A minibinder against a Pseudomonas transglycosylase SLT domain-containing protein

The target, a Pseudomonas transglycosylase SLT domain-containing protein or a domain of it, has this sequence: MKKLSLLLLLAGVLTEMSSAAHADCFADAAARYRVSEKLLRAIQVTENRPGKADAVSPKNSDGSWDIGLMQINSSWLPALSKYGIGEKELLDRCVSANVGAWILASNIASHGHVWKAVGAYNSPNEKSQRIYIQKVMSNYGGL

The starting binder, 65 residues long, has this sequence: MTKKRYNELLGHFAEYDKIKDKFDKKLDRLKKTYGKNSPEVKKVQKEKKKEVDEFFRILEEFFPV

Here is the predicted structure of the unmutated complex.
Amino acid sequence: MKKLSLLLLLAGVLTEMSSAAHADCFADAAARYRVSEKLLRAIQVTENRPGKADAVSPKNSDGSWDIGLMQINSSWLPALSKYGIGEKELLDRCVSANVGAWILASNIASHGHVWKAVGAYNSPNEKSQRIYIQKVMSNYGGL
Amino acid sequence: MTKKRYNELLGHFAEYDKIKDKFDKKLDRLKKTYGKNSPEVKKVQKEKKKEVDEFFRILEEFFPV
Repeated sequence: MKKLSLLLLLAGVLTEMSSAAHADCFADAAARYRVSEKLLRAIQVTENRPGKADAVSPKNSDGSWDIGLMQINSSWLPALSKYGIGEKELLDRCVSANVGAWILASNIASHGHVWKAVGAYNSPNEKSQRIYIQKVMSNYGGL
Repeated sequence: MTKKRYNELLGHFAEYDKIKDKFDKKLDRLKKTYGKNSPEVKKVQKEKKKEVDEFFRILEEFFPV
């Protein structure tokens, strides 16, 4: 799926959140972006083991910070603002899950390998990605 | 996952780290000598990409998604 097509899917996320069908956000987000729900949940646990929707990180070394359940990096905010998704919206569990799934799907389309896409979710740095992949595998495979 | 299979996975990670370090050191030397956009650097980047792609193919065999 092209990046533009993935962005268009994101436009409906706020509207659908008013629906009673939001009981399983991860299943809905995984289905919407055609990613593994099990993998998406493993990323969530790796990023935010307590599962706190209002988690906001201290600033990273590059001045960015990470927001919400899926620890969405603040560098995404300009792109997300076009769809009415700002920092406040990312504190909602379901918005965070959908944005996280969208990022993962975008990375899969870019890299062609699912586990490389997982590494890229964390960092552009290859050493950090290698460490992160192992952490996500631990939560994915029950290591 | 069995302990034996887990040790195999760790072996693949260790091999990847060695290969990556080898290529990164070679690329650093070539970039200083020929420049980052030189044919010499591009050739080695392509070789590194093949090894990286093979590693991620192996990971998908261990953890199909």

The site on the target is mostly helical. Trp115, Ile133, Met137 and Tyr140 offer nonpolar surface, while His113, Lys116, Glu126, Arg130 and Gln134 add polar and charged groups. All structures and outcomes described here are a model's predictions, and none comes from an experiment.

The binder meets the site with two helices and a short tail. On its first helix, Phe13 lies against the target's Arg130, Gln134 and Met137, and Asp17 and Lys20 form salt bridges to the target's Arg130 and Glu126, respectively. Phe56 and Leu59 on the second helix join Phe63 and Val65 in the tail around the target's Trp115. Each design is made from and compared with the current lead, initially this starting binder.

The first design has tyrosine in place of Lys48 and glutamate in place of Phe56, and predicted binding is reduced. In the lead, Lys48 pairs with the target's Glu126, while Phe56 rests against the target's His113, Trp115, Lys116 and Ile133. The variant cannot be placed reliably, and this design alone cannot divide the blame between the two second-helix mutations.

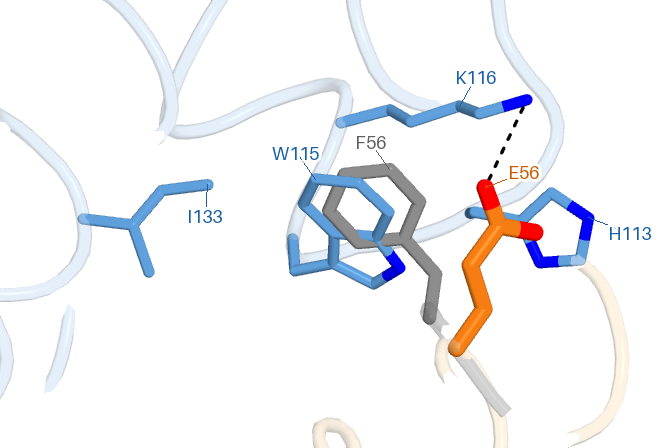
Glutamate in place of Phe56, with the old side chain in gray, the new one in orange, and the target's His113, Trp115, Lys116 and Ile133 in blue. Dashes in these pictures mark polar contacts in a single prediction; only those that persist from model to model count as bonds in the text.

Isoleucine in place of Phe56 is predicted to be severely damaging. No dependable bound arrangement emerges. Isoleucine is nonpolar but shorter and branched near the backbone, which suggests that hydrophobic character alone cannot replace a ring reaching from the target's His113 to Ile133.

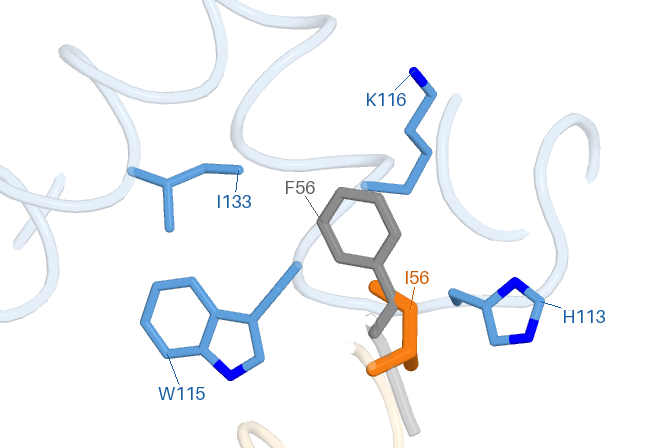
Isoleucine in place of Phe56, beside the target's His113, Trp115, Lys116 and Ile133.

With glutamate in place of Phe56 as its only mutation, the design is far less likely to bind, by the model. Its contacts are uncertain. A carboxylate could in principle pair with the target's Lys116, but probably makes a poor substitute for a ring beside Trp115 and Ile133.

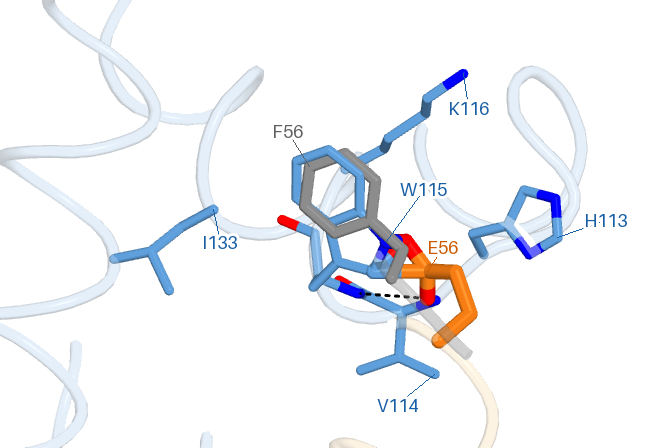
Glutamate in place of Phe56, with the target's His113, Val114, Trp115, Lys116 and Ile133.

Asparagine in place of Leu59 is expected to hurt greatly. The leucine, about a helical turn beyond Phe56, touches the target's Trp115 and Met137. The model finds no convincing fit for the variant, plausibly because a polar amide gives up water there and gains little from those nonpolar neighbors.

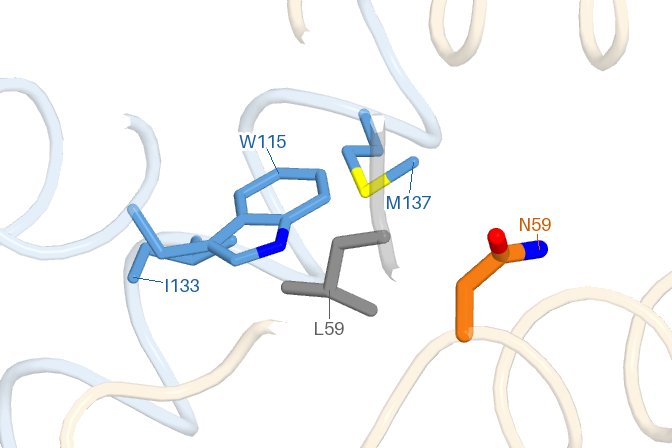
Asparagine in place of Leu59, near the target's Trp115, Ile133 and Met137.

Combining aspartate in place of Ala14 with glutamate in place of Phe56 sharply reduces predicted binding. Ala14, on the first helix, has no consistent contact with the target, and the variant's position is unresolved. The glutamate is very costly alone, so the aspartate need not be invoked to explain the loss.

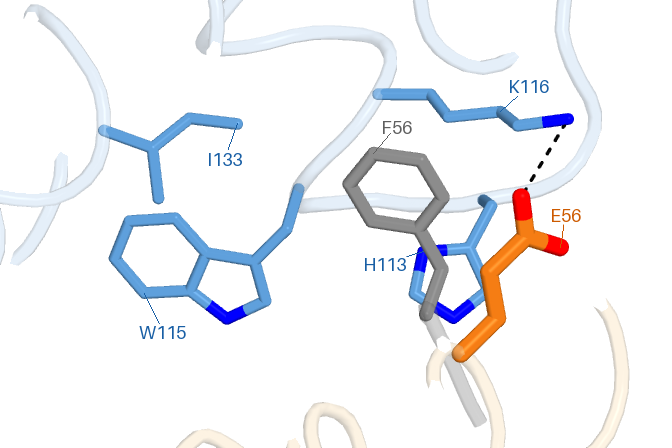
Glutamate in place of Phe56, shown against the target's His113, Trp115, Lys116 and Ile133.

Leucine in place of Phe56 leaves the design much less likely to bind, by the model. Here too there is no reliable complex to inspect. Leucine suits a helix better than isoleucine does, so their shared failure points toward side-chain shape at the target surface as the likelier problem.

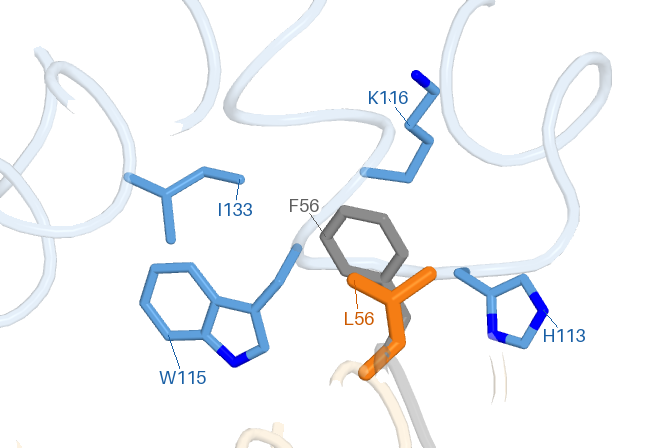
Leucine in place of Phe56, among the target's His113, Trp115, Lys116 and Ile133.

In the binder's tail, threonine in place of Phe63 is predicted to be highly damaging. Phe63 nestles against the target's Trp115, Met137 and Tyr140, and its backbone forms a hydrogen bond to Trp115. The new contacts cannot be assigned, but small, polar threonine probably covers too little of this patch.

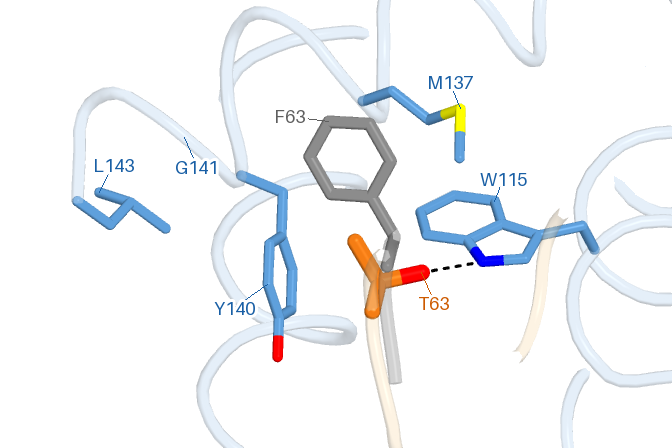
Threonine in place of Phe63, with the target's Trp115, Met137, Tyr140, Gly141 and Leu143.

Leucine in place of Met1, together with glutamate in place of Phe56, is expected to hurt badly. The binder's first residue only grazes the target's Leu143 in the lead. The variant has no trustworthy placement and fares much like the glutamate alone, with no sign of rescue by the leucine.

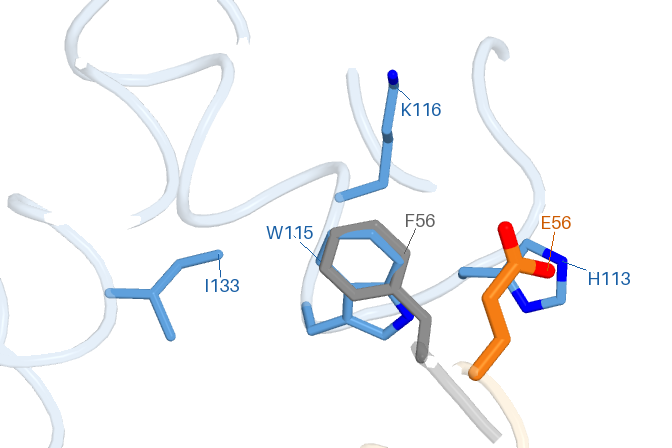
Glutamate in place of Phe56, next to the target's His113, Trp115, Lys116 and Ile133.

With methionine in place of Phe56, predicted binding is reduced. The loss is smaller than with leucine or isoleucine. A flexible, polarizable chain may imitate part of the ring's contact with the target's Trp115 and Ile133, although the modelled complex is too uncertain to confirm this.

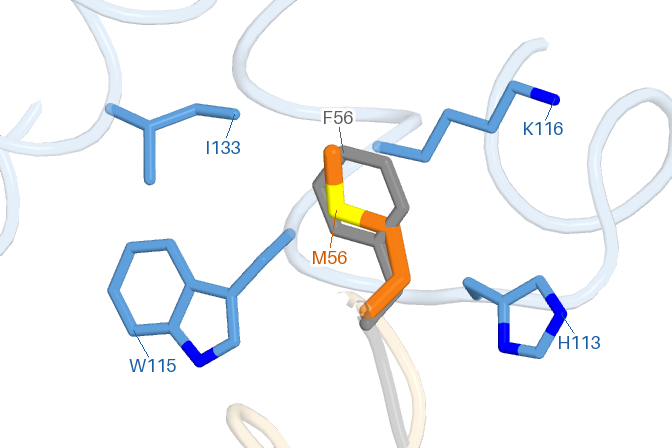
Methionine in place of Phe56, beside the target's His113, Trp115, Lys116 and Ile133.

Aspartate in place of Phe56 is predicted to be damaging. A short, charged side chain presumably cannot supply the ring's packing, and the model does not settle on a binding mode. The contacts do not explain why it costs less than glutamate alone.

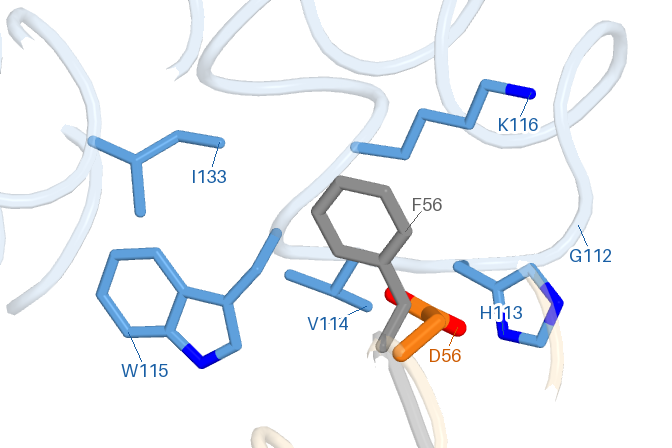
Aspartate in place of Phe56, overlaid on the lead's pose, with the target's Gly112 through Lys116 and Ile133.

Tyrosine in place of Phe56 improves predicted binding, and this design becomes the current lead. Tyr56 keeps the contacts with the target's His113, Trp115, Lys116 and Ile133. Elsewhere, the binder's Phe55 now meets the target's Arg130, while Lys48 loses its salt bridge to the target's Glu126. The aromatic ring appears to preserve the fit, and the hydroxyl may suit the partly polar surroundings, though no new hydrogen bond is seen.

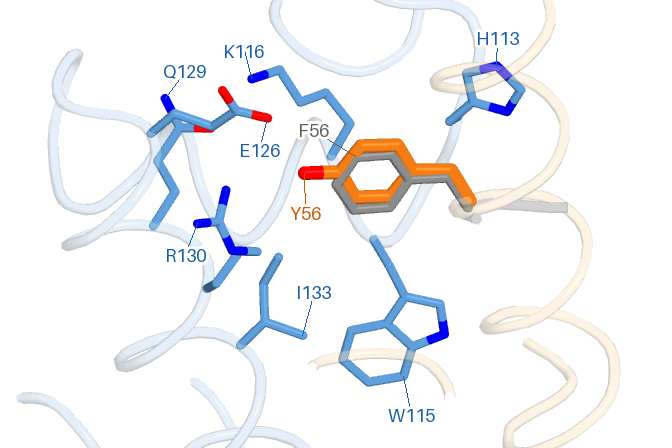
Tyrosine in place of Phe56, with the target's His113, Trp115, Lys116, Glu126, Gln129, Arg130 and Ile133.

Tryptophan in place of Tyr6 and methionine in place of Phe63 are together predicted to be strongly advantageous, and both join Tyr56 in the current lead. On the first helix, Tyr6 touches the target's Leu143, whereas the larger Trp6 lies on Met137 and Ser138. Met63 retains the backbone hydrogen bond to the target's Trp115 and the packing with Trp115, Met137 and Tyr140, but gives up contacts that Phe63 makes with Gly141 and Leu143 in the preceding lead. The binder's Leu10 and Glu60 also gain packing against the target's Gln134 and Val114, respectively. Closer enclosure of Met137 may explain the gain, but neither mutation can be credited separately.

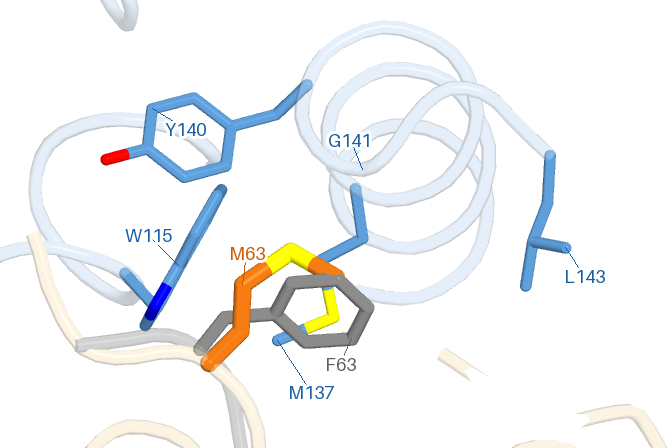
Methionine in place of Phe63, near the target's Trp115, Met137, Tyr140, Gly141 and Leu143.

A design with glutamine in place of Phe13 and leucine in place of Met63 is far less likely to bind, by the model. Phe13 spans the target's Arg130, Ile133, Gln134 and Met137, but Gln13 reaches only Gln134, to which it forms a hydrogen bond. Leu63 keeps methionine's partners, and the binder's Trp6 and Val65 pick up the target's Gln134 and Tyr140, respectively. The lost packing makes position 13 the likelier cause, although the leucine may contribute.

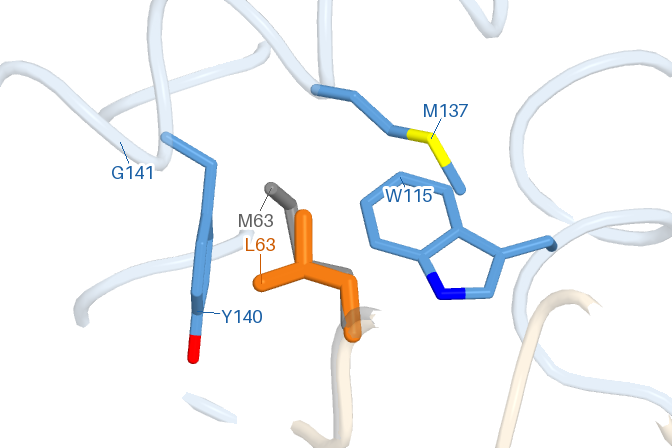
Leucine in place of Met63, with the target's Trp115, Met137, Tyr140 and Gly141.

Isoleucine in place of Met1 leaves predicted binding essentially unchanged, and the mutation is not carried forward. Met1 has no persistent partner in this lead, while Ile1 touches the target's Gly141 and Leu143 and makes a backbone-to-backbone hydrogen bond with Gly141. The binder's Trp6 also reaches the target's Gln134, and Met63 its Gly141. Contacts made by a chain end may barely repay the cost of holding it still.

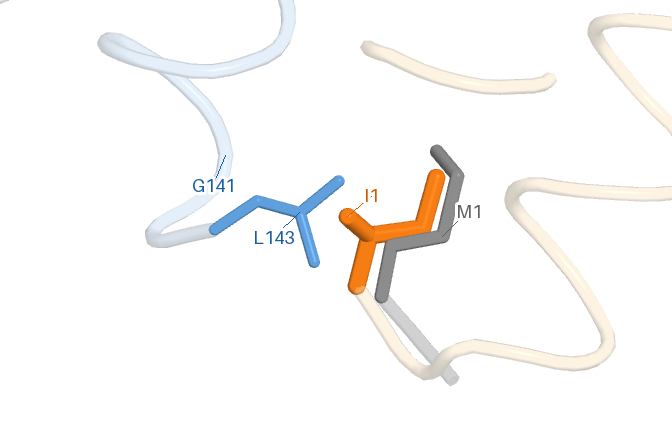
Isoleucine in place of Met1, beside the target's Gly141 and Leu143.

Pairing glutamine in place of Tyr56 with phenylalanine in place of Leu59 is expected to hurt severely. In the lead, Tyr56 lies against the target's His113, Trp115 and Lys116, and Leu59 against its Trp115 and Met137. The variant cannot be positioned with confidence. Losing the ring at 56 could account for the result, so the effect of a bulkier residue at 59 remains open.

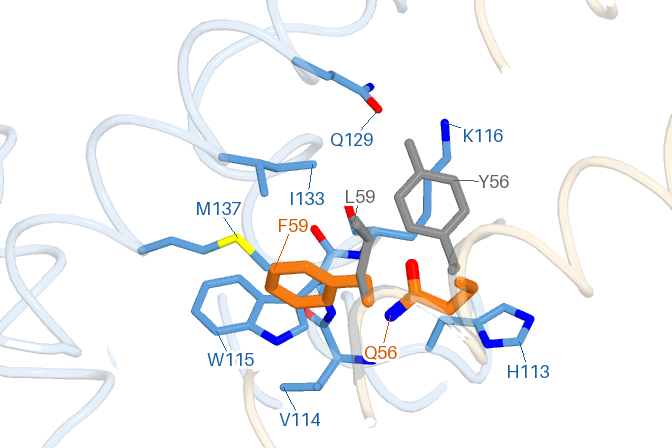
Glutamine in place of Tyr56 and phenylalanine in place of Leu59, overlaid on the lead's pose near the target's His113, Trp115, Lys116, Ile133 and Met137.

Alanine in place of Lys20 is expected to help, and it is kept in the current lead. The lysine, on the first helix, lies along the target's Glu126 and forms a salt bridge with it, whereas alanine merely brushes the target's Arg130. The binder's Lys48 regains its own bridge to Glu126. Against that, the binder's Asp24 comes near the like charge of Glu126, and Glu60 loses its hydrogen bond to the backbone of the target's Val114. These mixed changes do not clearly explain the gain. Alanine may steady the helix while another lysine takes over the charge pairing.

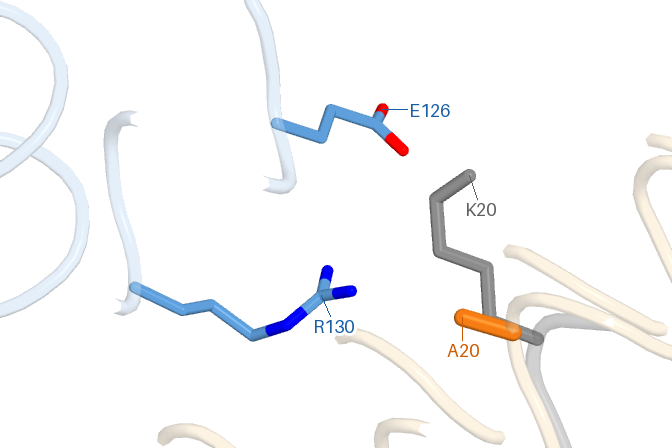
Alanine in place of Lys20, with the target's Glu126 and Arg130.

With histidine in place of Phe13, predicted binding is reduced, and the lead stands. His13 touches the target's Gln134 and forms a hydrogen bond with it, but lacks phenylalanine's contacts with Arg130, Ile133 and Met137. The binder's Met1 and Trp6 both lose the target's Leu143, while Val65 gains its Tyr140. As with glutamine, a polar bond seems a poor trade for broad nonpolar packing.

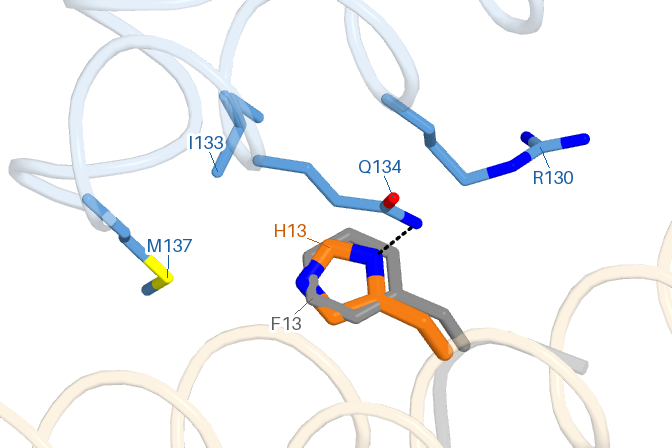
Histidine in place of Phe13, among the target's Arg130, Ile133, Gln134 and Met137.

The best design overall has tryptophan in place of Tyr6, alanine in place of Lys20, tyrosine in place of Phe56 and methionine in place of Phe63. Its predicted binding is greatly improved over the start, and its interface is modelled with confidence.

Its sequence is: MTKKRWNELLGHFAEYDKIADKFDKKLDRLKKTYGKNSPEVKKVQKEKKKEVDEFYRILEEFMPV

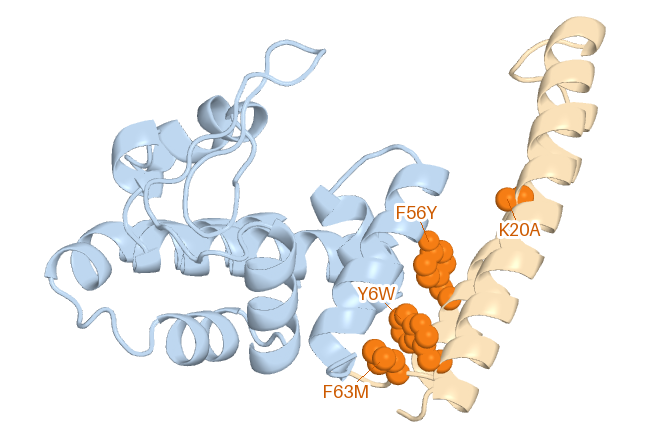
The whole final complex, with the target in pale blue, the binder in pale orange, and side chains that differ from the start as orange spheres.

For this target, the predictions favor a binder that covers Trp115, Ile133 and Met137 with well-fitted, largely nonpolar side chains. Binder position 56 calls for an aromatic ring, with tyrosine ahead of phenylalanine. Phenylalanine is the best residue tried at 13, and leucine at 59. Tryptophan at 6 and methionine at 63 are favored as a pair around the target's Met137, with the tail's backbone forming hydrogen bonds to the target's Trp115 and Tyr140. Around this core, the binder's Asp17 and Lys48 complement the target's Arg130 and Glu126, and alanine is preferred to lysine at 20.

The predictions argue against aliphatic or acidic side chains at binder position 56, small polar ones at 59 and 63, and exchanging the packing of Phe13 for a hydrogen bond. Extra contacts at the binder's amino terminus bring no clear predicted benefit.